The target was a barstar (barnase inhibitor) domain-containing protein from Catonella, with this sequence: MYTKYFDLKRRAVSMEEIVIDCGEMATKAMAHSYLEGVFNLEEDSITDTDTLLEYLLSIEDSTEITFEDVDLLEINLGEYGQEILDTFEQAEQSNENIKLV

The starting design was a minibinder of 77 residues: QRRSAREIKLARERVEWYDEVIAETLAALRYLYANPGDEGARERLEELRQELRENYRGRREAKREVRREEAAAAAQQ

Predicted structure:
Amino acid sequence: MYTKYFDLKRRAVSMEEIVIDCGEMATKAMAHSYLEGVFNLEEDSITDTDTLLEYLLSIEDSTEITFEDVDLLEINLGEYGQEILDTFEQAEQSNENIKLV
Amino acid sequence: QRRSAREIKLARERVEWYDEVIAETLAALRYLYANPGDEGARERLEELRQELRENYRGRREAKREVRREEAAAAAQQ
């Protein structure tokens, strides 16, 4: 019941809202797996920040992205956490369908 | 056109300022996460987390301004 209803609402909406919980990205592997789940991607679709960027640039739906607990990116992932955030920012600059809130 | 080059430079300098502030805030956050037992640490942690969110948001706006100024300059050339 809910799955069918949610599917119909998503198809009718021209804008998507995505919340990224940075606490879910405690390691590189967890970050890639988490982001694949958030974006409904197949396993191994995201293997580094270059493949993440390629996907983000391919988004055609209007998409707003919010980061929760954004400090945990750097705290958990160090420099790689900054690379992830930079990748989302690069995507916003190049893809008009993406807006970071 | 000379105005456009100056505006781009100023916007890029604002991005760099945010990069510096963010680095300082993250260093302070790393310290607090490594030292959770101090009295008042929870309150200071929340203050720095809010500052980080605001600074990341400010840096994004500064980067958007660089893009707007670059596009404006390109349209006039």

The site was largely helical and rich in acidic side chains. The target presented Asp69, Asp71 and Glu74 beside the hydrophobic Val70, Leu72 and Ile75, and further along, Glu89 and Glu92 near Leu85 and Leu100. The binder's first helix met it with Leu26, Arg30 and Tyr33, while the second laid a mostly basic face across it, from Arg49 to Arg67.

All the structures here were computed, and each change in binding reflects a model's judgment of the predicted interface, with nothing measured. Each round made substitutions in the current lead, the best design up to that point.

With Leu26Ile in place, the binder was predicted to underperform the starting design. Leu26, in the first helix, had rested against the target's Glu74, and the variant could not be placed reliably on the target. Isoleucine is similarly hydrophobic but branches closer to the backbone, so shape or helix preference may have mattered.

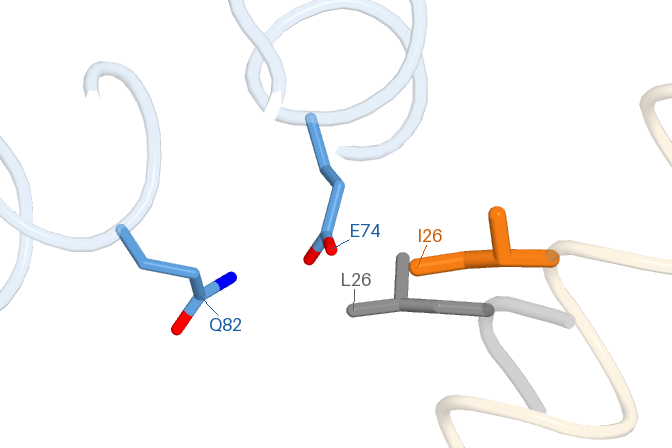
Leu26Ile near the target's Glu74 and Gln82, with the old side chain in gray, the new one in orange and target residues in blue. Here and below, any dashes link polar atoms that lie close in one sampled model; a bond that most other predictions lack is treated as absent in the text.

The modelled grip of the Arg59Leu/Arg67Lys variant loosened sharply. In the binder's second helix, Arg59 had formed a salt bridge with the target's Glu89, while Arg67 had lain against Gln93 and hydrogen-bonded to its backbone. No dependable complex emerged. Losing a positive charge opposite an acid was a plausible cause, though the two substitutions were not separated.

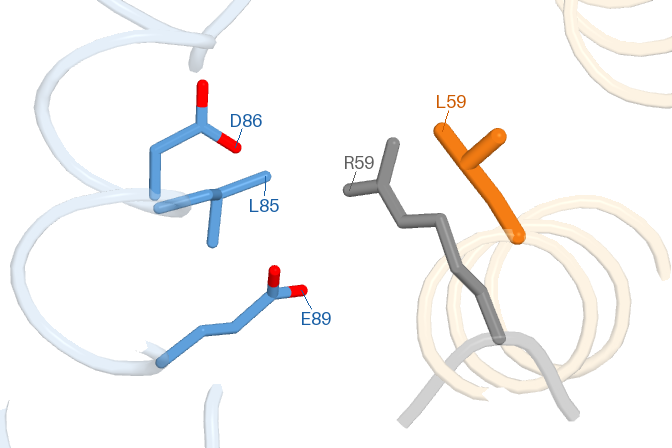
Arg59Leu beside the target's Leu85, Asp86 and Glu89.

Leu26Glu/Arg57His was computed to be highly unfavorable for binding, and left the binder's position uncertain. Its Arg57 had only grazed the target's Val101, whereas Leu26 had sat against Glu74. A glutamate there would bring two negative charges together, which could have contributed.

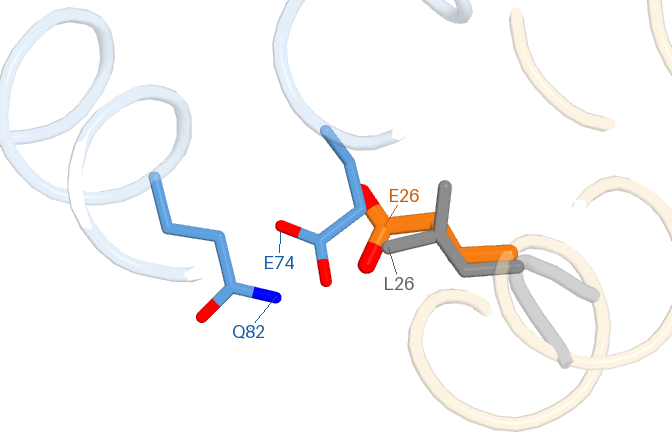
Leu26Glu laid onto the earlier design's pose, with the target's Glu74 and Gln82.

In the next round, Leu29Val/Arg67His raised predicted binding and became the current lead. The binder's Leu29 had merely brushed the target's Asp71 and Ile75, but Val29 settled against Ile75, a hydrophobic match. His67 stayed against the target's Gln93 without arginine's backbone hydrogen bond.

Other contacts shifted too. The binder's Arg30 traded its salt bridge with Glu74 and its contact with Ile75 for a hydrogen bond to the Glu74 backbone, and Tyr33 lost its hydrogen bond to Asp71. Meanwhile Arg49 gained contact with the target's Leu72, and Arg53 with Asp71. The benefit may have come from this broader resettling, and neither substitution could be credited alone.

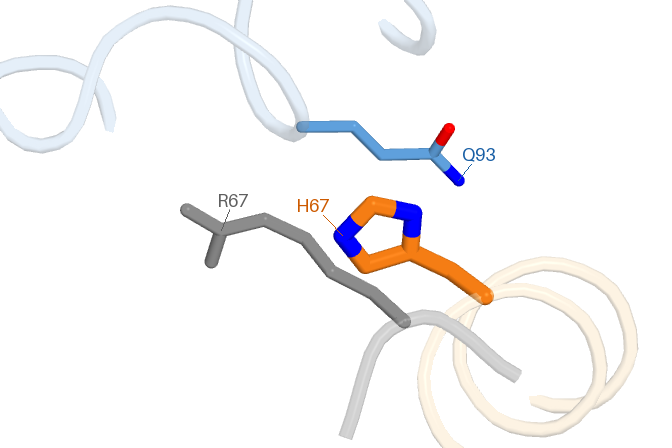
Arg67His next to the target's Gln93.

Against the target, Arg64Tyr made for a much worse binder in the prediction. Arg64 had tied the second helix to the target through a salt bridge with Glu92 and a hydrogen bond to the Leu100 backbone. Tyrosine cannot supply that positive charge, a likely reason why no convincing complex was found.

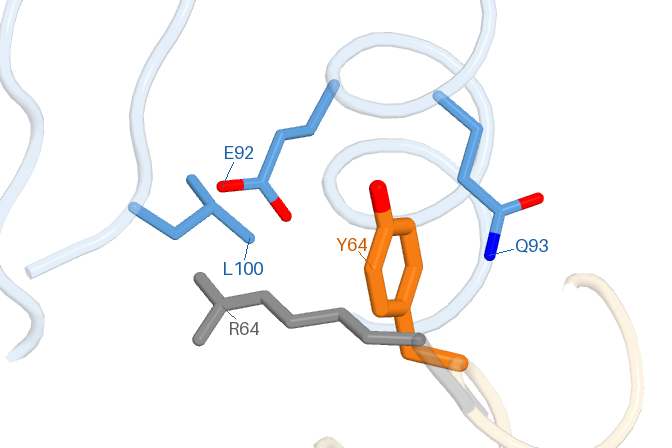
Arg64Tyr with the target's Glu92, Gln93 and Leu100.

For Arg60Pro, the computed binding outlook was strongly negative. The binder's Arg60 had lain across the target's Glu89 and Leu100 and paired with the Glu89 charge. Proline removes that long basic side chain and tends to disrupt a helix, and either effect could explain why the variant had no clear placement.

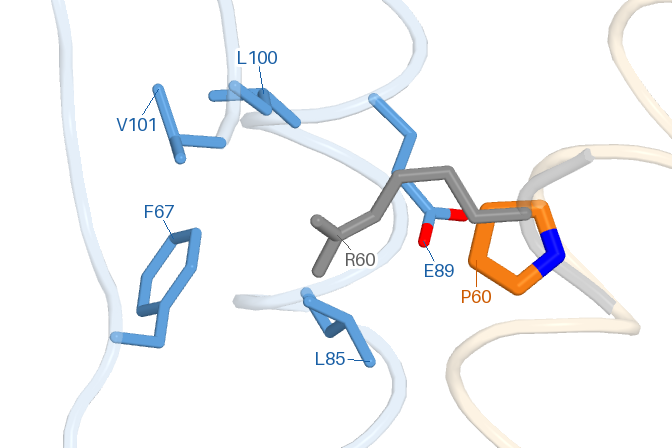
Arg60Pro laid onto the earlier design's pose, among the target's Phe67, Leu85, Glu89, Leu100 and Val101.

With Ile22Pro/Leu26Ala in place, the binder was predicted to fall far short of the current lead. Its Ile22 had only skimmed the target's Glu74, on which Leu26 had leaned. The new contacts could not be trusted, but proline may have distorted the first helix while alanine took away packing surface.

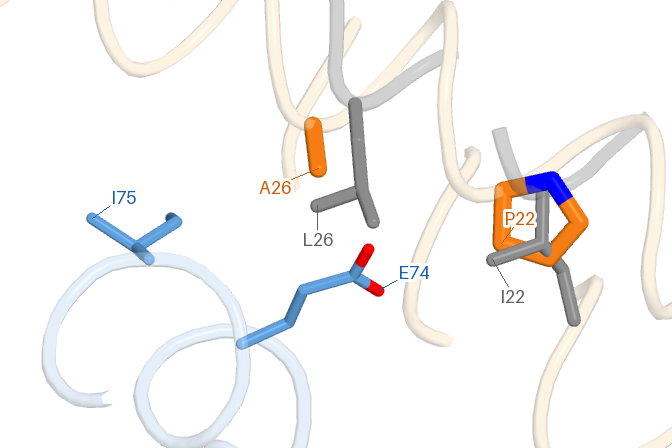
Ile22Pro and Leu26Ala near the target's Glu74 and Ile75.

The predicted grip of the Leu52Val/Arg53Val variant loosened greatly. Val52 still touched the target's Asp71, as leucine had. Arg53, however, had both rested on Asp71 and formed a salt bridge with it, and Val53 made only glancing contact with Val70. The binder's Arg30 and Tyr56 also lost hydrogen bonds to Glu74, and Arg49 slipped off Leu72. The missing charge seemed a likely contributor, though adjacent valines could also have weakened the second helix.

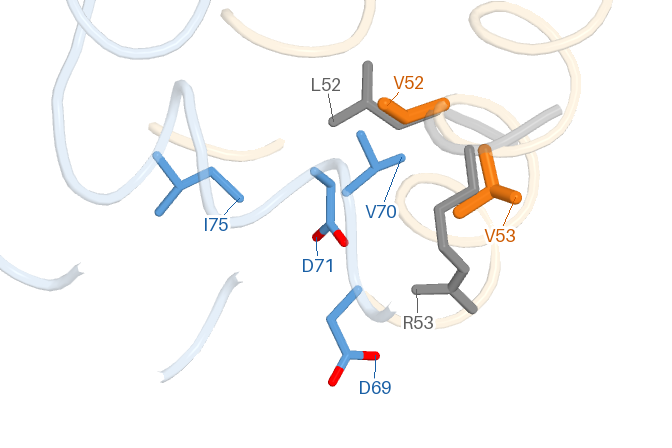
Leu52Val and Arg53Val facing the target's Asp69, Val70, Asp71 and Ile75.

Leu26Arg/Tyr33Gln was very unfavorable for modelled binding, and gave no reliable arrangement of the two chains. In the first helix, Leu26 had covered the target's Glu74, and Tyr33 its Ile75. Arginine near an acid might have looked attractive, but both substitutions replaced nonpolar packing surface with more polar groups, which may have cost more than any charge pairing returned.

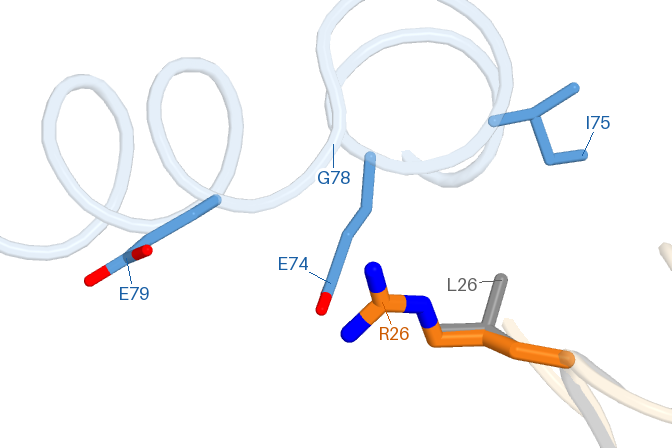
Leu26Arg laid onto the earlier design's pose, with the target's Glu74, Ile75, Gly78 and Glu79.

Next, Leu26Phe/Leu52Phe lowered predicted binding steeply. These leucines, one on each helix, had fitted against the target's Glu74 and Asp71, respectively. Phenylalanine kept them hydrophobic, so the bulk of the rings was a possible problem, although the complex was too uncertain to show a clash.

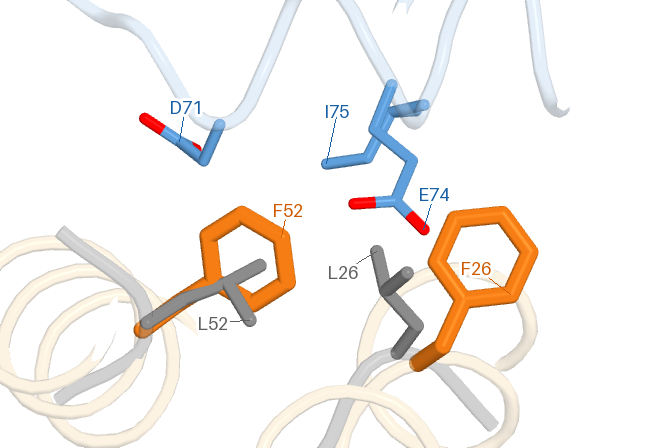
Leu26Phe and Leu52Phe beside the target's Asp71, Glu74 and Ile75.

Lys63Arg/Glu69Leu made for a better predicted binder, and both substitutions joined the current lead. In the second helix, Arg63 formed salt bridges with the target's Asp86 and Glu89, just as Lys63 had. The binder's position 69 had no lasting target contact before or after. Arginine's broad charged group may have suited the paired acids, or leucine may have steadied the helix, but the contacts did not explain the gain.

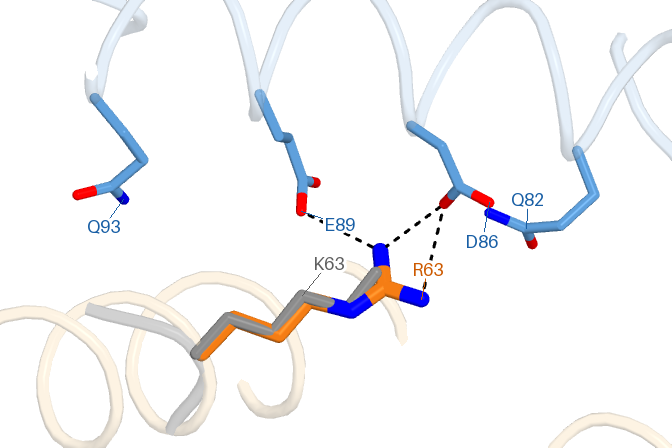
Lys63Arg with the target's Gln82, Asp86, Glu89 and Gln93.

The binding outlook for Tyr56Ala/Arg59Met was computed as heavily negative. In the middle of the second helix, Tyr56 had nestled against the target's Val70, Asp71 and Leu85 and hydrogen-bonded to Glu74, while Arg59 had hydrogen-bonded to Gln82. The variant found no well-defined position, perhaps because alanine could not fill the ring's space and methionine could not donate arginine's hydrogen bond.

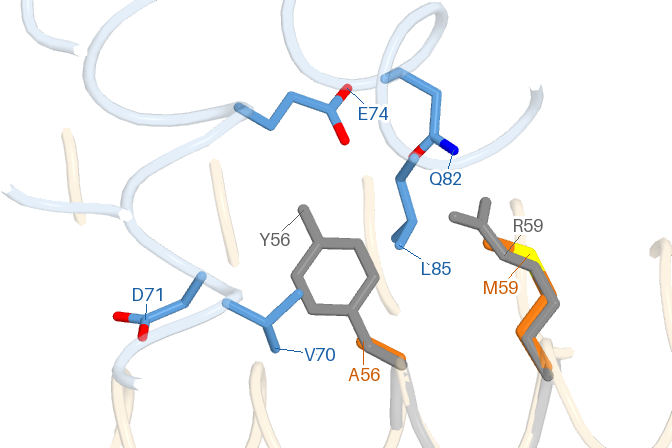
Tyr56Ala and Arg59Met laid onto the earlier design's pose, with the target's Val70, Asp71, Glu74, Gln82 and Leu85.

With Arg49Trp/Arg64Glu in place, the binder was expected to trail the current lead by a wide margin. Arg49 had formed salt bridges with the target's Asp69 and Asp71 and stretched along Leu72 and Ile75. Arg64 had held the target's Glu92 and the Leu100 backbone. Removing one charge and reversing the other probably weakened both ends of the interface, and no trustworthy complex remained.

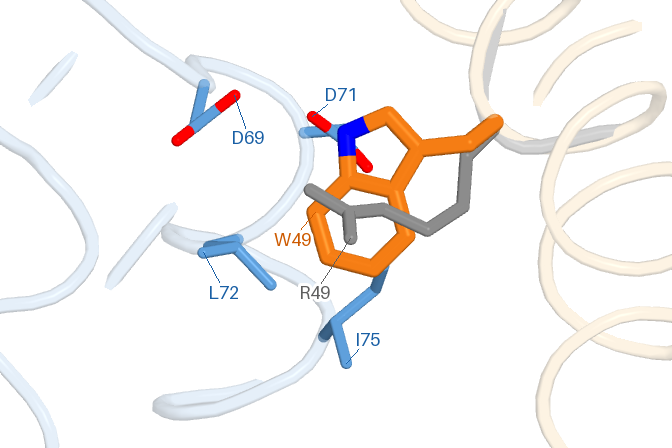
Arg49Trp laid onto the earlier design's pose, near the target's Asp69, Asp71, Leu72 and Ile75.

The modelled grip of the Leu45Ile variant tightened, and it became the current lead. Neither side chain at this second-helix position touched the target consistently, so the contacts offered no explanation. An indirect effect through the binder's own packing, about a turn from its Arg49, was one possibility.

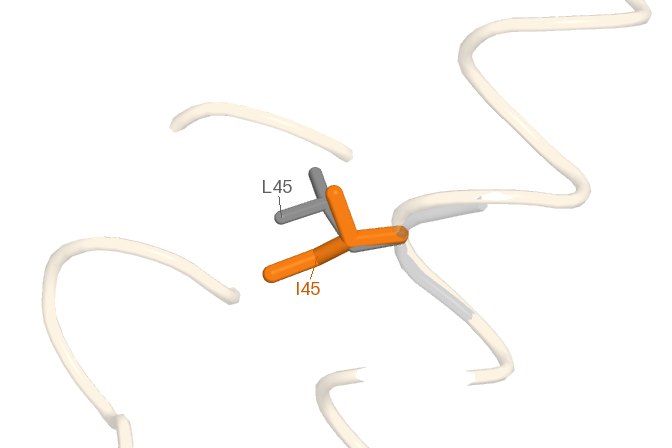
Leu45Ile in the binder, with no target residue close enough to be drawn.

Arg49Ala/Tyr56Phe was predicted to be deeply unfavorable for binding, with no credible placement. Alanine removed the side chain that had bridged the target's Asp69 and Asp71. Phenylalanine kept the ring that had met the target's Val70 and Leu85, but lacked the hydroxyl that had bonded to Glu74. Either loss could have mattered, so the value of the hydroxyl alone stayed unknown.

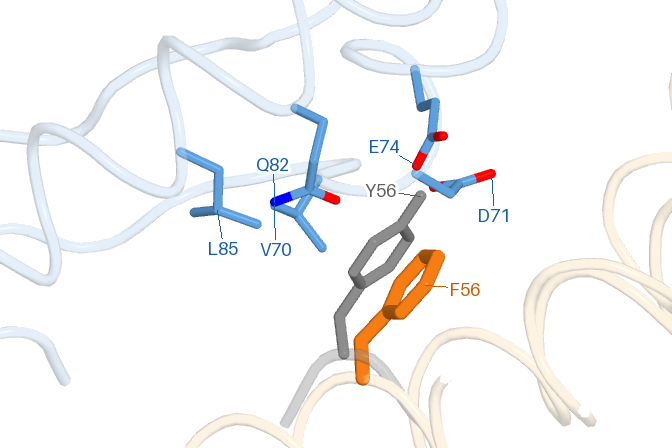
Tyr56Phe laid onto the earlier design's pose, with the target's Val70, Asp71, Glu74, Gln82 and Leu85.

In the following round, Asp38Ala kept computed binding about steady and was not carried forward. This binder loop position made no persistent target contact with either side chain. Removing a negative charge away from the interface apparently offered little, even against so acidic a site.

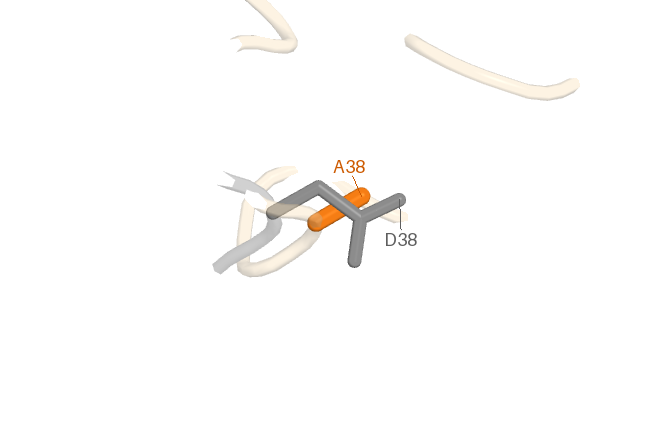
Asp38Ala in the binder, with no target residue near enough to show.

Arg53Lys made for an essentially unchanged binder in the prediction, so the current lead kept its arginine. Lys53 still lay against the target's Asp71, but its salt bridge went to Asp69 instead of Asp71. The neighboring acids seemed able to accommodate either long, positive side chain.

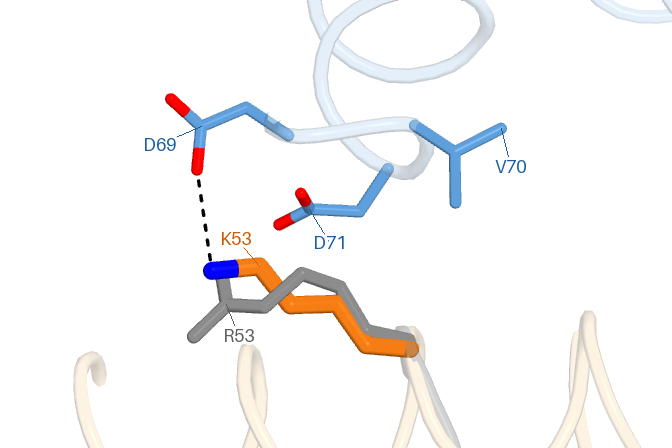
Arg53Lys facing the target's Asp69, Val70 and Asp71.

For Val21Leu/Ala72Arg, the predicted binding outlook was roughly neutral, and the current lead stood. The binder's positions 21 and 72, in the first and second helices, had no sustained contact with the target before or after, consistent with the lack of effect.

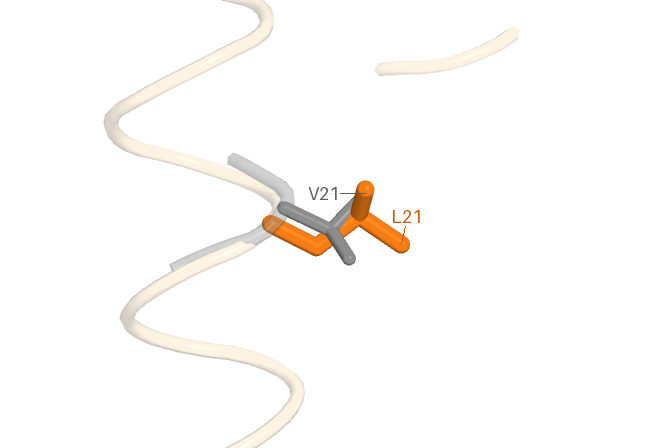
Val21Leu in the binder, with no target residue within drawing distance.

With Tyr56Arg/His67Arg in place, the binder was predicted to underperform the current lead severely, and its position was unresolved. His67 had touched the target's Gln93, as arginine had in the starting design. Suspicion therefore fell more on position 56, where a flexible charged chain replaced a ring seated on the target's Val70 and Leu85, although this round did not isolate it.

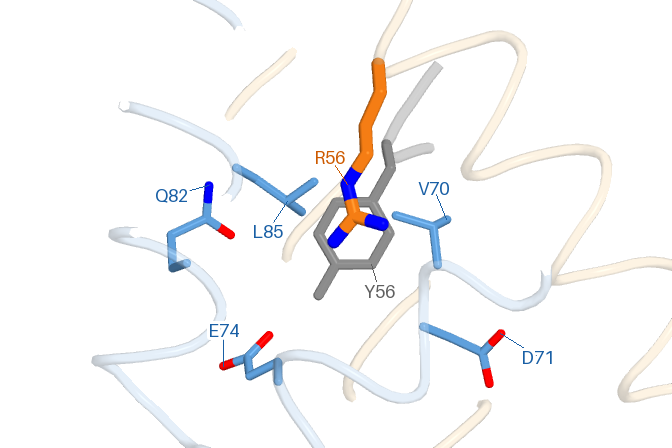
Tyr56Arg among the target's Val70, Asp71, Glu74, Gln82 and Leu85.

The best design overall carried Leu29Val/Leu45Ile/Lys63Arg/Arg67His/Glu69Leu. It was predicted to bind far better than the starting design, and its interface was modelled with confidence.

Its sequence was: QRRSAREIKLARERVEWYDEVIAETLAAVRYLYANPGDEGARERIEELRQELRENYRGRREARREVHRLEAAAAAQQ

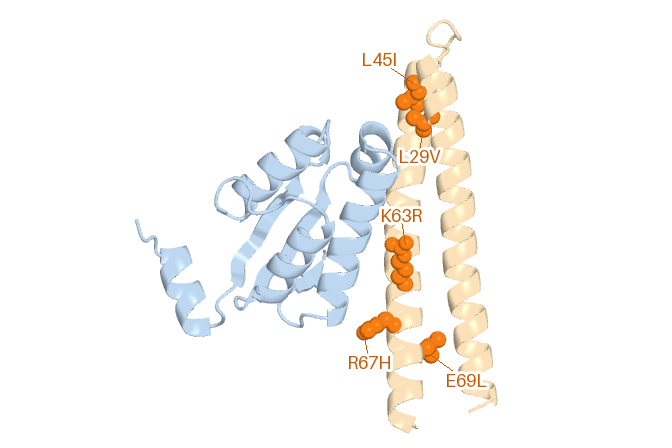
The whole final complex, with the target in pale blue, the binder in pale orange and the side chains that differ from the start as orange spheres.

So what did this target want from a binder? The predictions favored a helix presenting long, positive side chains to two acidic patches. The binder's Arg49 and Arg53 served the target's Asp69 and Asp71, with lysine about as good at position 53. Its Arg60, Arg63 and Arg64 served the patch formed by Asp86, Glu89 and Glu92. Between them, the favored designs kept Tyr56, with its ring on the target's Val70 and Leu85 and a hydrogen bond to Glu74, and Arg59, bonded to Gln82. The evidence for positions 49, 52, 56, 59, 63 and 67 came only from paired substitutions, so their individual contributions remained uncertain.

Around those residues, the predictions favored moderately sized side chains for packing: the binder's Leu26 on Glu74 and Ile75, Leu52 on Asp71, and His67 on Gln93. The binder's Arg30 added a hydrogen bond to the Glu74 backbone, and isoleucine was preferred at position 45, outside the direct contacts. The predictions went against variants that put proline in a helix, removed or reversed the charges facing the acidic patches, or replaced Tyr56 or Leu26, where even the modest change from leucine to isoleucine lowered expected binding.